# Nanobody mutants against a YdhG-like domain-containing protein

The target is a YdhG-like domain-containing protein.

Target sequence: MPKATAHLDQSGAPAMIDQRIAELSGWRGETLAHIRKLILSADAAIVEEFKWNQPVWSLQGIICTGEAYKAAIKTTFPKGASLEDPAGLFNSSLEGNVRRAIDFREGEGFDETAFIGLIRAAIALNAAGKTK

Starting nanobody, numbered sequentially along the chain: EVQLVESGGGLVQAGGSLRLSCAASGFTIKPYNMYWYRQAPGKQRVVVASIFYDGDTEYSNSVKGRFTISRDNAKNTVYLQMNSLKPEDTAVYYCAANVITDDGFVYEYWGQGTQVTVSS

The two are predicted to dock like this:
Amino acid sequence: MPKATAHLDQSGAPAMIDQRIAELSGWRGETLAHIRKLILSADAAIVEEFKWNQPVWSLQGIICTGEAYKAAIKTTFPKGASLEDPAGLFNSSLEGNVRRAIDFREGEGFDETAFIGLIRAAIALNAAGKTK
Amino acid sequence: EVQLVESGGGLVQAGGSLRLSCAASGFTIKPYNMYWYRQAPGKQRVVVASIFYDGDTEYSNSVKGRFTISRDNAKNTVYLQMNSLKPEDTAVYYCAANVITDDGFVYEYWGQGTQVTVSS
Repeated sequence: MPKATAHLDQSGAPAMIDQRIAELSGWRGETLAHIRKLILSADAAIVEEFKWNQPVWSLQGIICTGEAYKAAIKTTFPKGASLEDPAGLFNSSLEGNVRRAIDFREGEGFDETAFIGLIRAAIALNAAGKTK
Repeated sequence: EVQLVESGGGLVQAGGSLRLSCAASGFTIKPYNMYWYRQAPGKQRVVVASIFYDGDTEYSNSVKGRFTISRDNAKNTVYLQMNSLKPEDTAVYYCAANVITDDGFVYEYWGQGTQVTVSS
């Protein structure tokens, strides 16, 4: 966590995410910015956090992360296995009992409407209180 | 009991090198993303290096090319090799771990820190 150990305040998280996007070069920064916009468009109540040197989007629990790897931007969904994924967006962490992830790679498109739908499904799951 | 214990800090002249170690006990680091943070006097704690569970690494711009993070899962230990040290690298360095488990649980652990002081 880039903040003090006892610090619970995430009010600076949007600015830290801006800075993270700016520090990434080329396609990774552009992709993370694009994914962030889609995530935030799903629900106005989504809270941005900055943990583990990465964005975390939450609403009544973690929705997903925004991890930057050399070859991918990855969104990890802690409860992803419980989400319907009719468009087949999950392509990583497929061996997990509960978690799933999407690797977004340079030059690859994805179904943005389906992605927003997946974010909304994760929010609905958090609201139902189901956790594994 | 879960612990992360940093070692290898100390006083070093500018231009010198130090190697920090972070030994984990009470859990296995293999599935965890591991981090080194630092907190300089009067400043907030910030990440300087990350090593993901798959071995990918990332560095802040202030330490790129000078610091190298590595992990040895068999020894349950993470390292930070710090070369070409500058006075502005003076800080308490903290090891941290996080994971989202296969069962969807989120764990986060922090060490107590080790002091690095770089004199001019």

All structures and outcomes are computed rather than measured, so each statement about binding is a prediction from a scored model of the interface.

## I100E

Predicted affinity falls sharply with I100E, and the starting design remains the reference. In CDR3, binder Ile100 rests against target Pro78 and hydrogen-bonds through its backbone to target Arg99. The mutant cannot be placed reliably, plausibly because a carboxylate is a poor partner for the nonpolar proline ring.

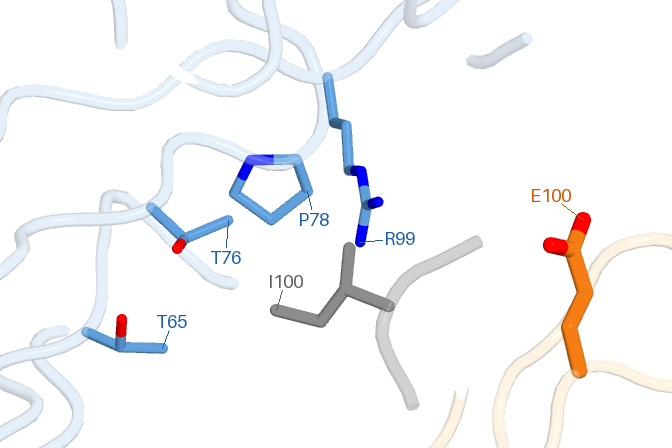
I100E overlaid on the reference pose, with the old side chain gray, the new one orange, and target Thr65, Thr76, Pro78 and Arg99 blue. Here and below, any dashes link polar atoms that lie close in one sampled model; only those that persist from model to model count as bonds in the text.

## Y35D and I100F

The Y35D, I100F mutant is inferior by the score and is dropped. In CDR1, binder Tyr35 lies against target Trp52 and hydrogen-bonds to its backbone. Aspartate lacks that ring and reach, while phenylalanine adds bulk beside target Pro78. The pose is uncertain, and either mutation could be responsible.

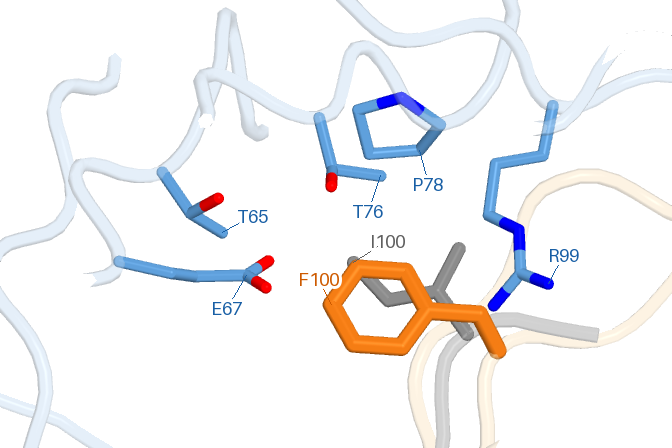
I100F with target Thr65, Glu67, Thr76, Pro78 and Arg99.

## Y35W, D102Y and E108W

Together, Y35W, D102Y and E108W are far inferior by the score. Binder Tyr35 and Glu108 both touch target Trp52, while binder Asp102 pairs its backbone with target Asn97, Val98 and Arg99 and forms a salt bridge to that arginine. Crowding or the lost charge may explain why no dependable pose emerges.

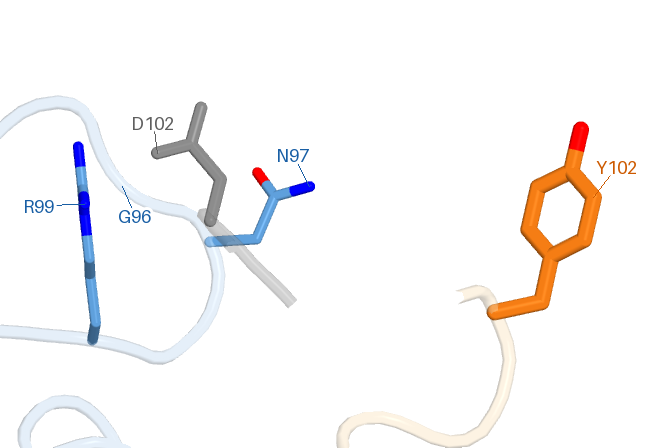
D102Y overlaid on the reference pose, with target Gly96, Asn97 and Arg99.

## E108D

With E108D, predicted affinity rises greatly, and the mutant becomes the reference. This CDR3 residue keeps its packing against target Trp52 and adds a hydrogen bond to it, suggesting that the shorter side chain places its carboxylate well in this pose. Binder Tyr53 also gains packing with target Tyr69 and Lys74, as does binder Ile100 with target Arg99.

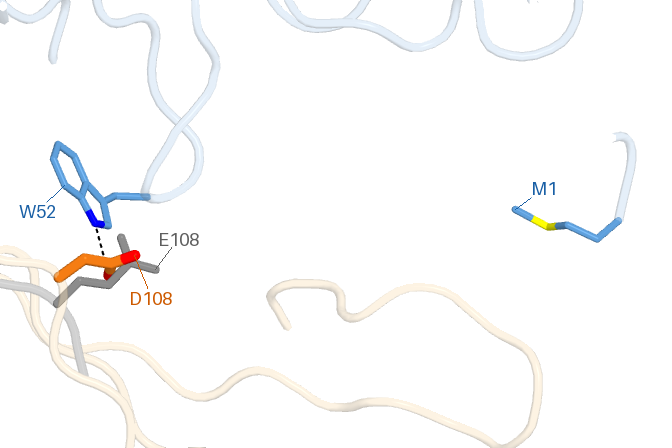
E108D with target Met1 and Trp52.

## F52R, E58W and D108E

The combination of F52R, E58W and D108E is superior by the score and is carried forward. In CDR2, binder Arg52 preserves the phenylalanine's contact with target Tyr69 and adds a salt bridge to target Glu67. Binder Trp58 trades a salt bridge with target Arg20 for packing against target Arg20 and Asn53, a role suited to its broad ring.

The pose shifts: binder Tyr35 gains contact with target Asn53, while binder Tyr53 loses its packing and binder Asn33 its hydrogen bond to target Tyr69. The restored binder Glu108 now hydrogen-bonds to target Trp52, so that bond does not require aspartate. No single mutation can be credited.

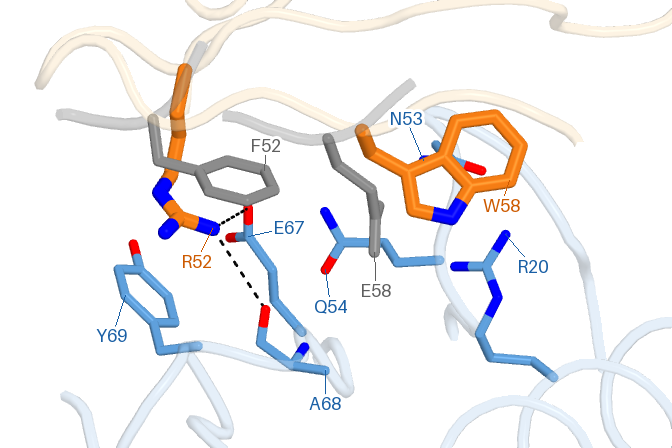
F52R and E58W with target Arg20, Asn53, Glu67 and Tyr69.

## K30S

K30S leaves predicted affinity about the same and is not retained. Neither side chain at this CDR1 position holds a lasting target contact. Binder Glu108 loses its packing against target Trp52, at no evident cost.

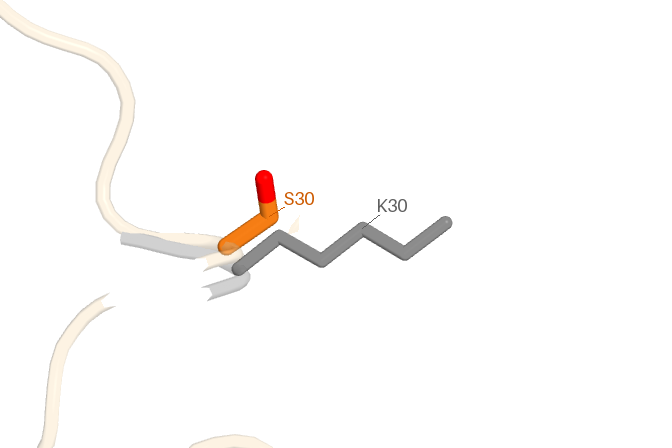
K30S, with no target residue near enough to draw.

## Y53R, D54N and G104I

Predicted affinity falls steeply with Y53R, D54N and G104I. In the reference, binder Tyr53 grazes target Tyr69, binder Asp54 has no stable partner, and binder Gly104 skims target Pro78, Lys79, Val98 and Arg99. The mutant's pose is unresolved. Isoleucine may not fit in place of glycine, although its effect is not isolated.

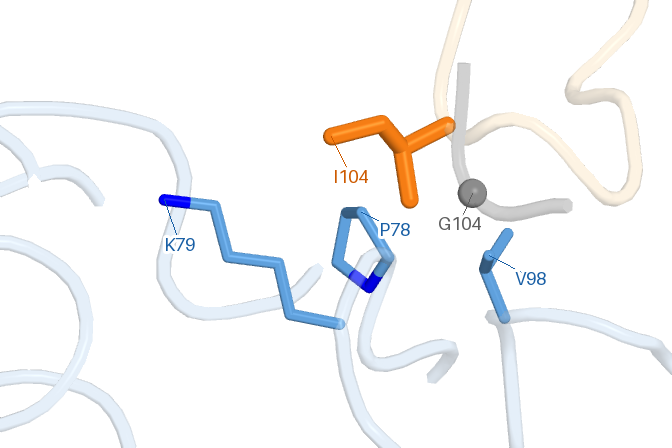
G104I with target Pro78, Lys79 and Val98.

## D54N

Alone, D54N scores about level with the reference, which stands. Neither residue engages the target steadily, although binder Arg52 gains packing against target Glu67. This points to Y53R, G104I or the combination as the source of the preceding loss.

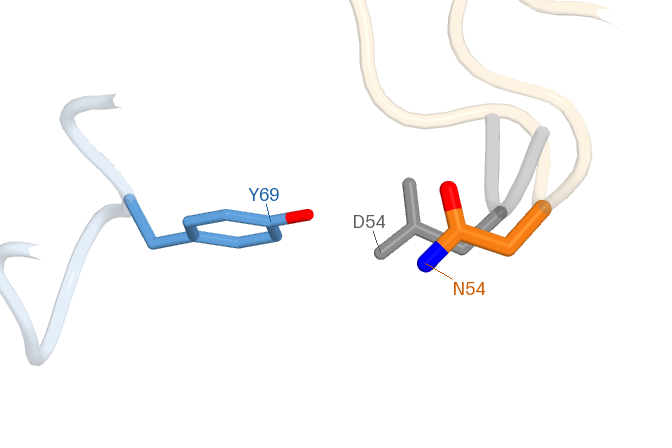
D54N with target Tyr69.

## N33Y and V106I

The N33Y, V106I mutant is far inferior by the score. Binder Asn33 only brushes target Glu67, whereas binder Val106 sits against target Trp52 and Ile62. Both replacements are larger and no reliable pose results, which suggests limited room at one or both sites.

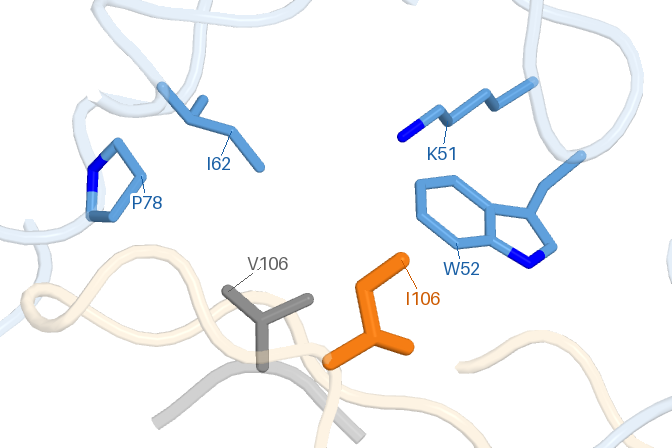
V106I with target Lys51, Trp52, Ile62 and Pro78.

## W58T, G104E and E108V

With W58T, G104E and E108V, predicted affinity falls heavily. The mutations remove the ring that meets target Arg20 and Asn53, introduce a charge near target Pro78, and delete the carboxylate beside target Trp52. Any of these could contribute, and the model is too uncertain to show new contacts.

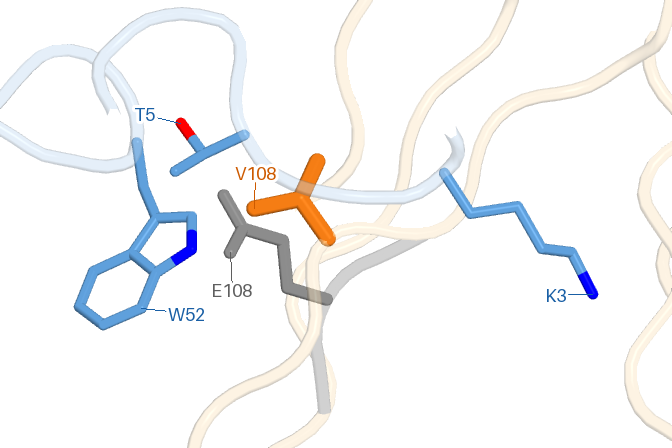
E108V with target Lys3, Thr5 and Trp52.

## N98D

N98D is far inferior by the score. Binder Asn98, in CDR3, lies against target Trp52, and the mutant has no trustworthy pose. Aspartate is nearly the same size, so the likely cost is a negative charge partly buried against the indole ring.

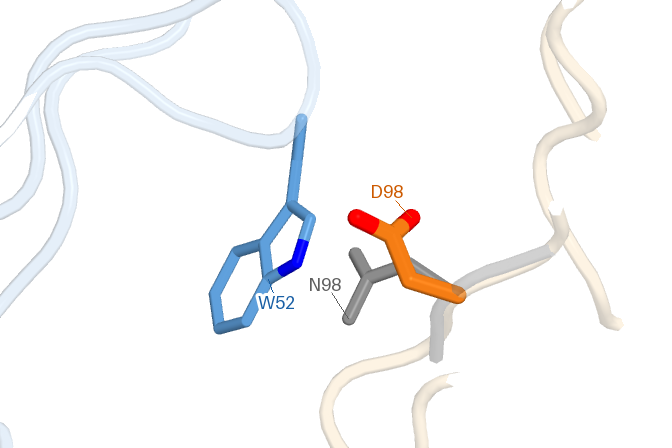
N98D overlaid on the reference pose, with target Trp52.

## Y53F, N98D and I100E

Combining Y53F, N98D and I100E makes predicted affinity fall sharply. Binder Ile100 contacts target Thr76, Pro78 and Arg99 in this reference, and the mutant cannot be positioned with confidence. Each acidic mutation is damaging alone, so the result says little about Y53F.

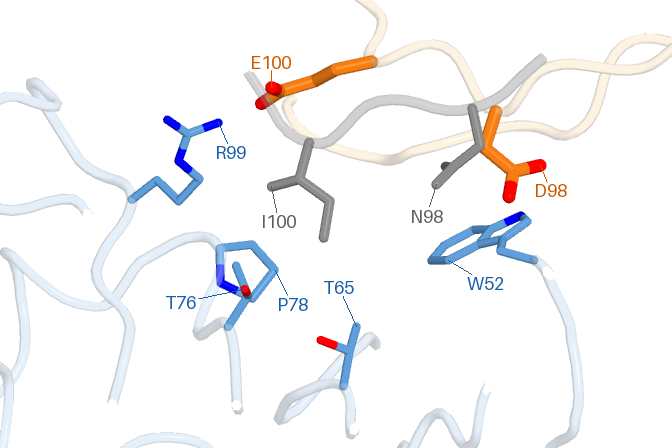
I100E and N98D overlaid on the reference pose, with target Trp52, Thr76, Pro78 and Arg99.

## G104Y

By the score, G104Y is far inferior to the reference. Light contact with target Pro78, Lys79, Val98 and Arg99 gives way to an undefined pose. As the isoleucine and glutamate mutants also suggest, CDR3 may need glycine's small size or backbone freedom here.

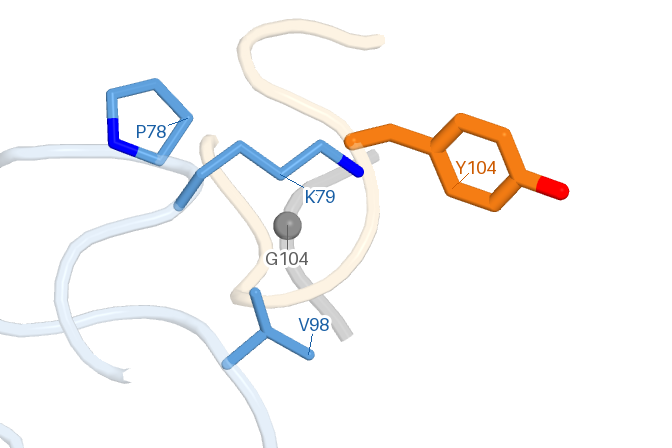
G104Y overlaid on the reference pose, with target Pro78, Lys79 and Val98.

## N98M and F105D

Predicted affinity rises with N98M and F105D, and both enter the reference. Binder Met98 contacts target Trp52 as asparagine does, and its flexible, nonpolar side chain may suit the indole better. Binder position 105 has no persistent contact before or after. The contacts therefore do not settle which mutation helps.

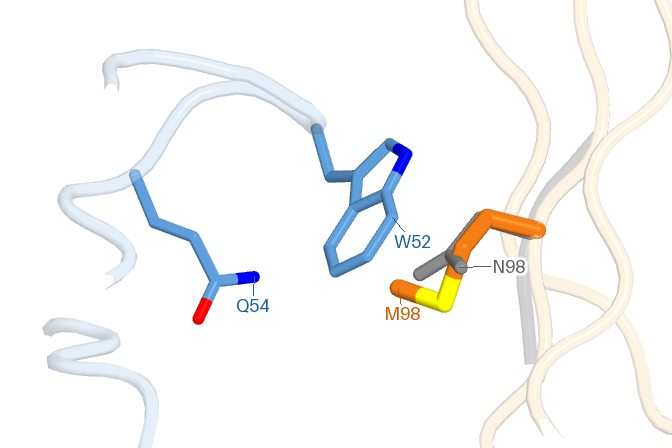
N98M with target Trp52 and Gln54.

## Y107T

The Y107T mutant is far inferior by the score and is set aside. Neither residue touches the target consistently, and binder Ser50 even gains a hydrogen bond to target Asn53. The contacts do not explain the loss, though the tyrosine might support the shape of CDR3.

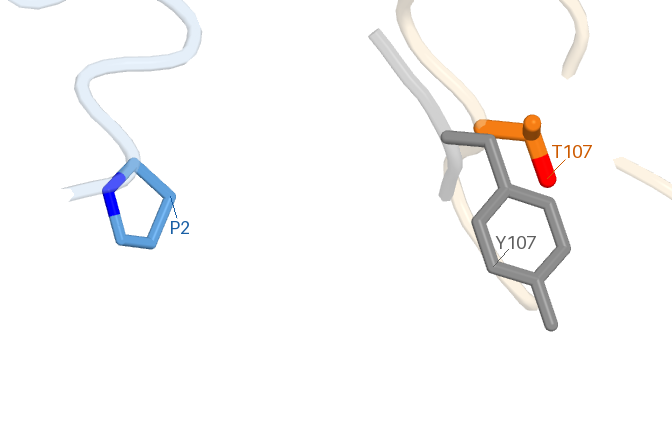
Y107T with target Pro2.

## D103N

Predicted affinity is essentially unchanged by D103N, and the reference keeps aspartate. Both residues hydrogen-bond to target Asn97, so the charge appears dispensable.

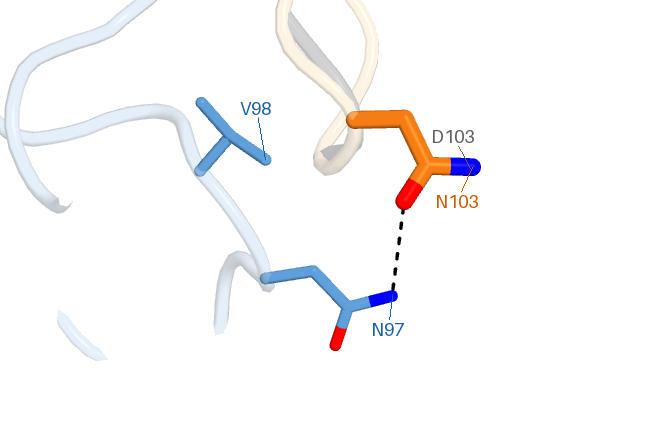
D103N with target Asn97 and Val98.

## I100D

I100D causes a large fall in predicted affinity. Binder Asp100 keeps the backbone hydrogen bond and packing with target Arg99 and adds a salt bridge to it, but loses contact with target Thr76 and Pro78. Binder Asp102 also loses its backbone pairing with target Asn97, Val98 and Arg99, while making other contacts with Asn97. The new salt bridge apparently cannot repay these losses.

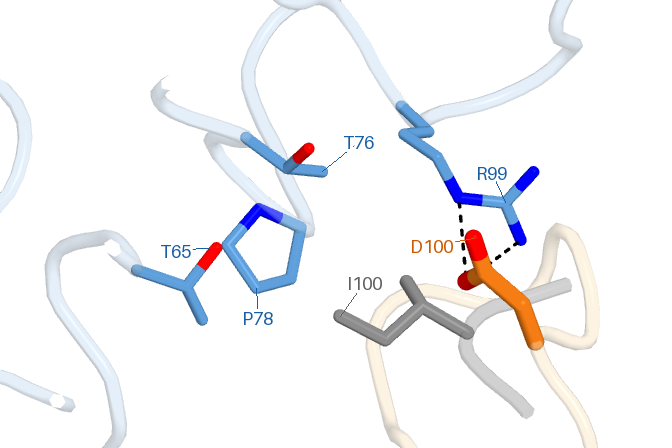
I100D with target Thr65, Thr76, Pro78 and Arg99.

## The final design and what the predictions favor

The best design comes from the N98M, F105D mutant and is far superior to the start by the score. It carries F52R, E58W, N98M and F105D, and its interface is predicted with confidence.

Final sequence: EVQLVESGGGLVQAGGSLRLSCAASGFTIKPYNMYWYRQAPGKQRVVVASIRYDGDTWYSNSVKGRFTISRDNAKNTVYLQMNSLKPEDTAVYYCAAMVITDDGDVYEYWGQGTQVTVSS

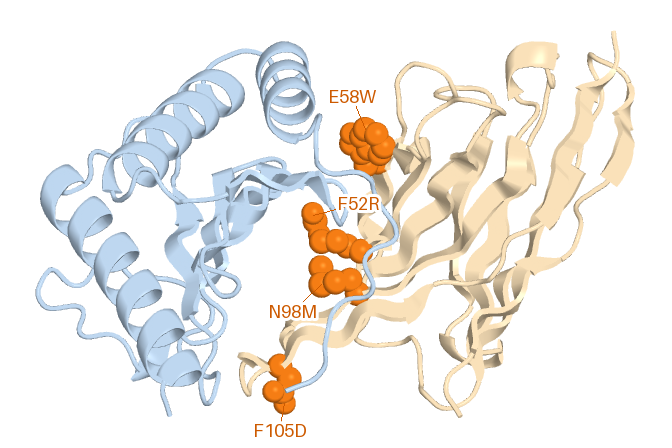
The final complex, with the target pale blue, the binder pale orange and the side chains that differ from the start as orange spheres.

The predictions favor a binder that surrounds target Trp52 with an aromatic Tyr35, an uncharged residue such as Met98, a compact Val106 and a hydrogen-bonding carboxylate at 108. They also favor aliphatic binder Ile100 against target Thr76 and Pro78, binder Asp102 paired with target Asn97 through Arg99, and a hydrogen-bonding residue at binder position 103.

In CDR2, the favored combination sets binder Arg52 against target Glu67 and Tyr69, and binder Trp58 against target Arg20 and Asn53. Binder Asp56 forms a salt bridge to target Lys70, and the framework meets target Leu8, Asp9 and Asn53, although no mutant tests these contacts.

Binder positions 30 and 54 tolerate the mutations tried. The predictions disfavor acidic residues at binder positions 98 and 100, replacement of binder Gly104, threonine in place of binder Tyr107 and, less certainly, extra bulk at binder positions 33, 35, 106 and 108.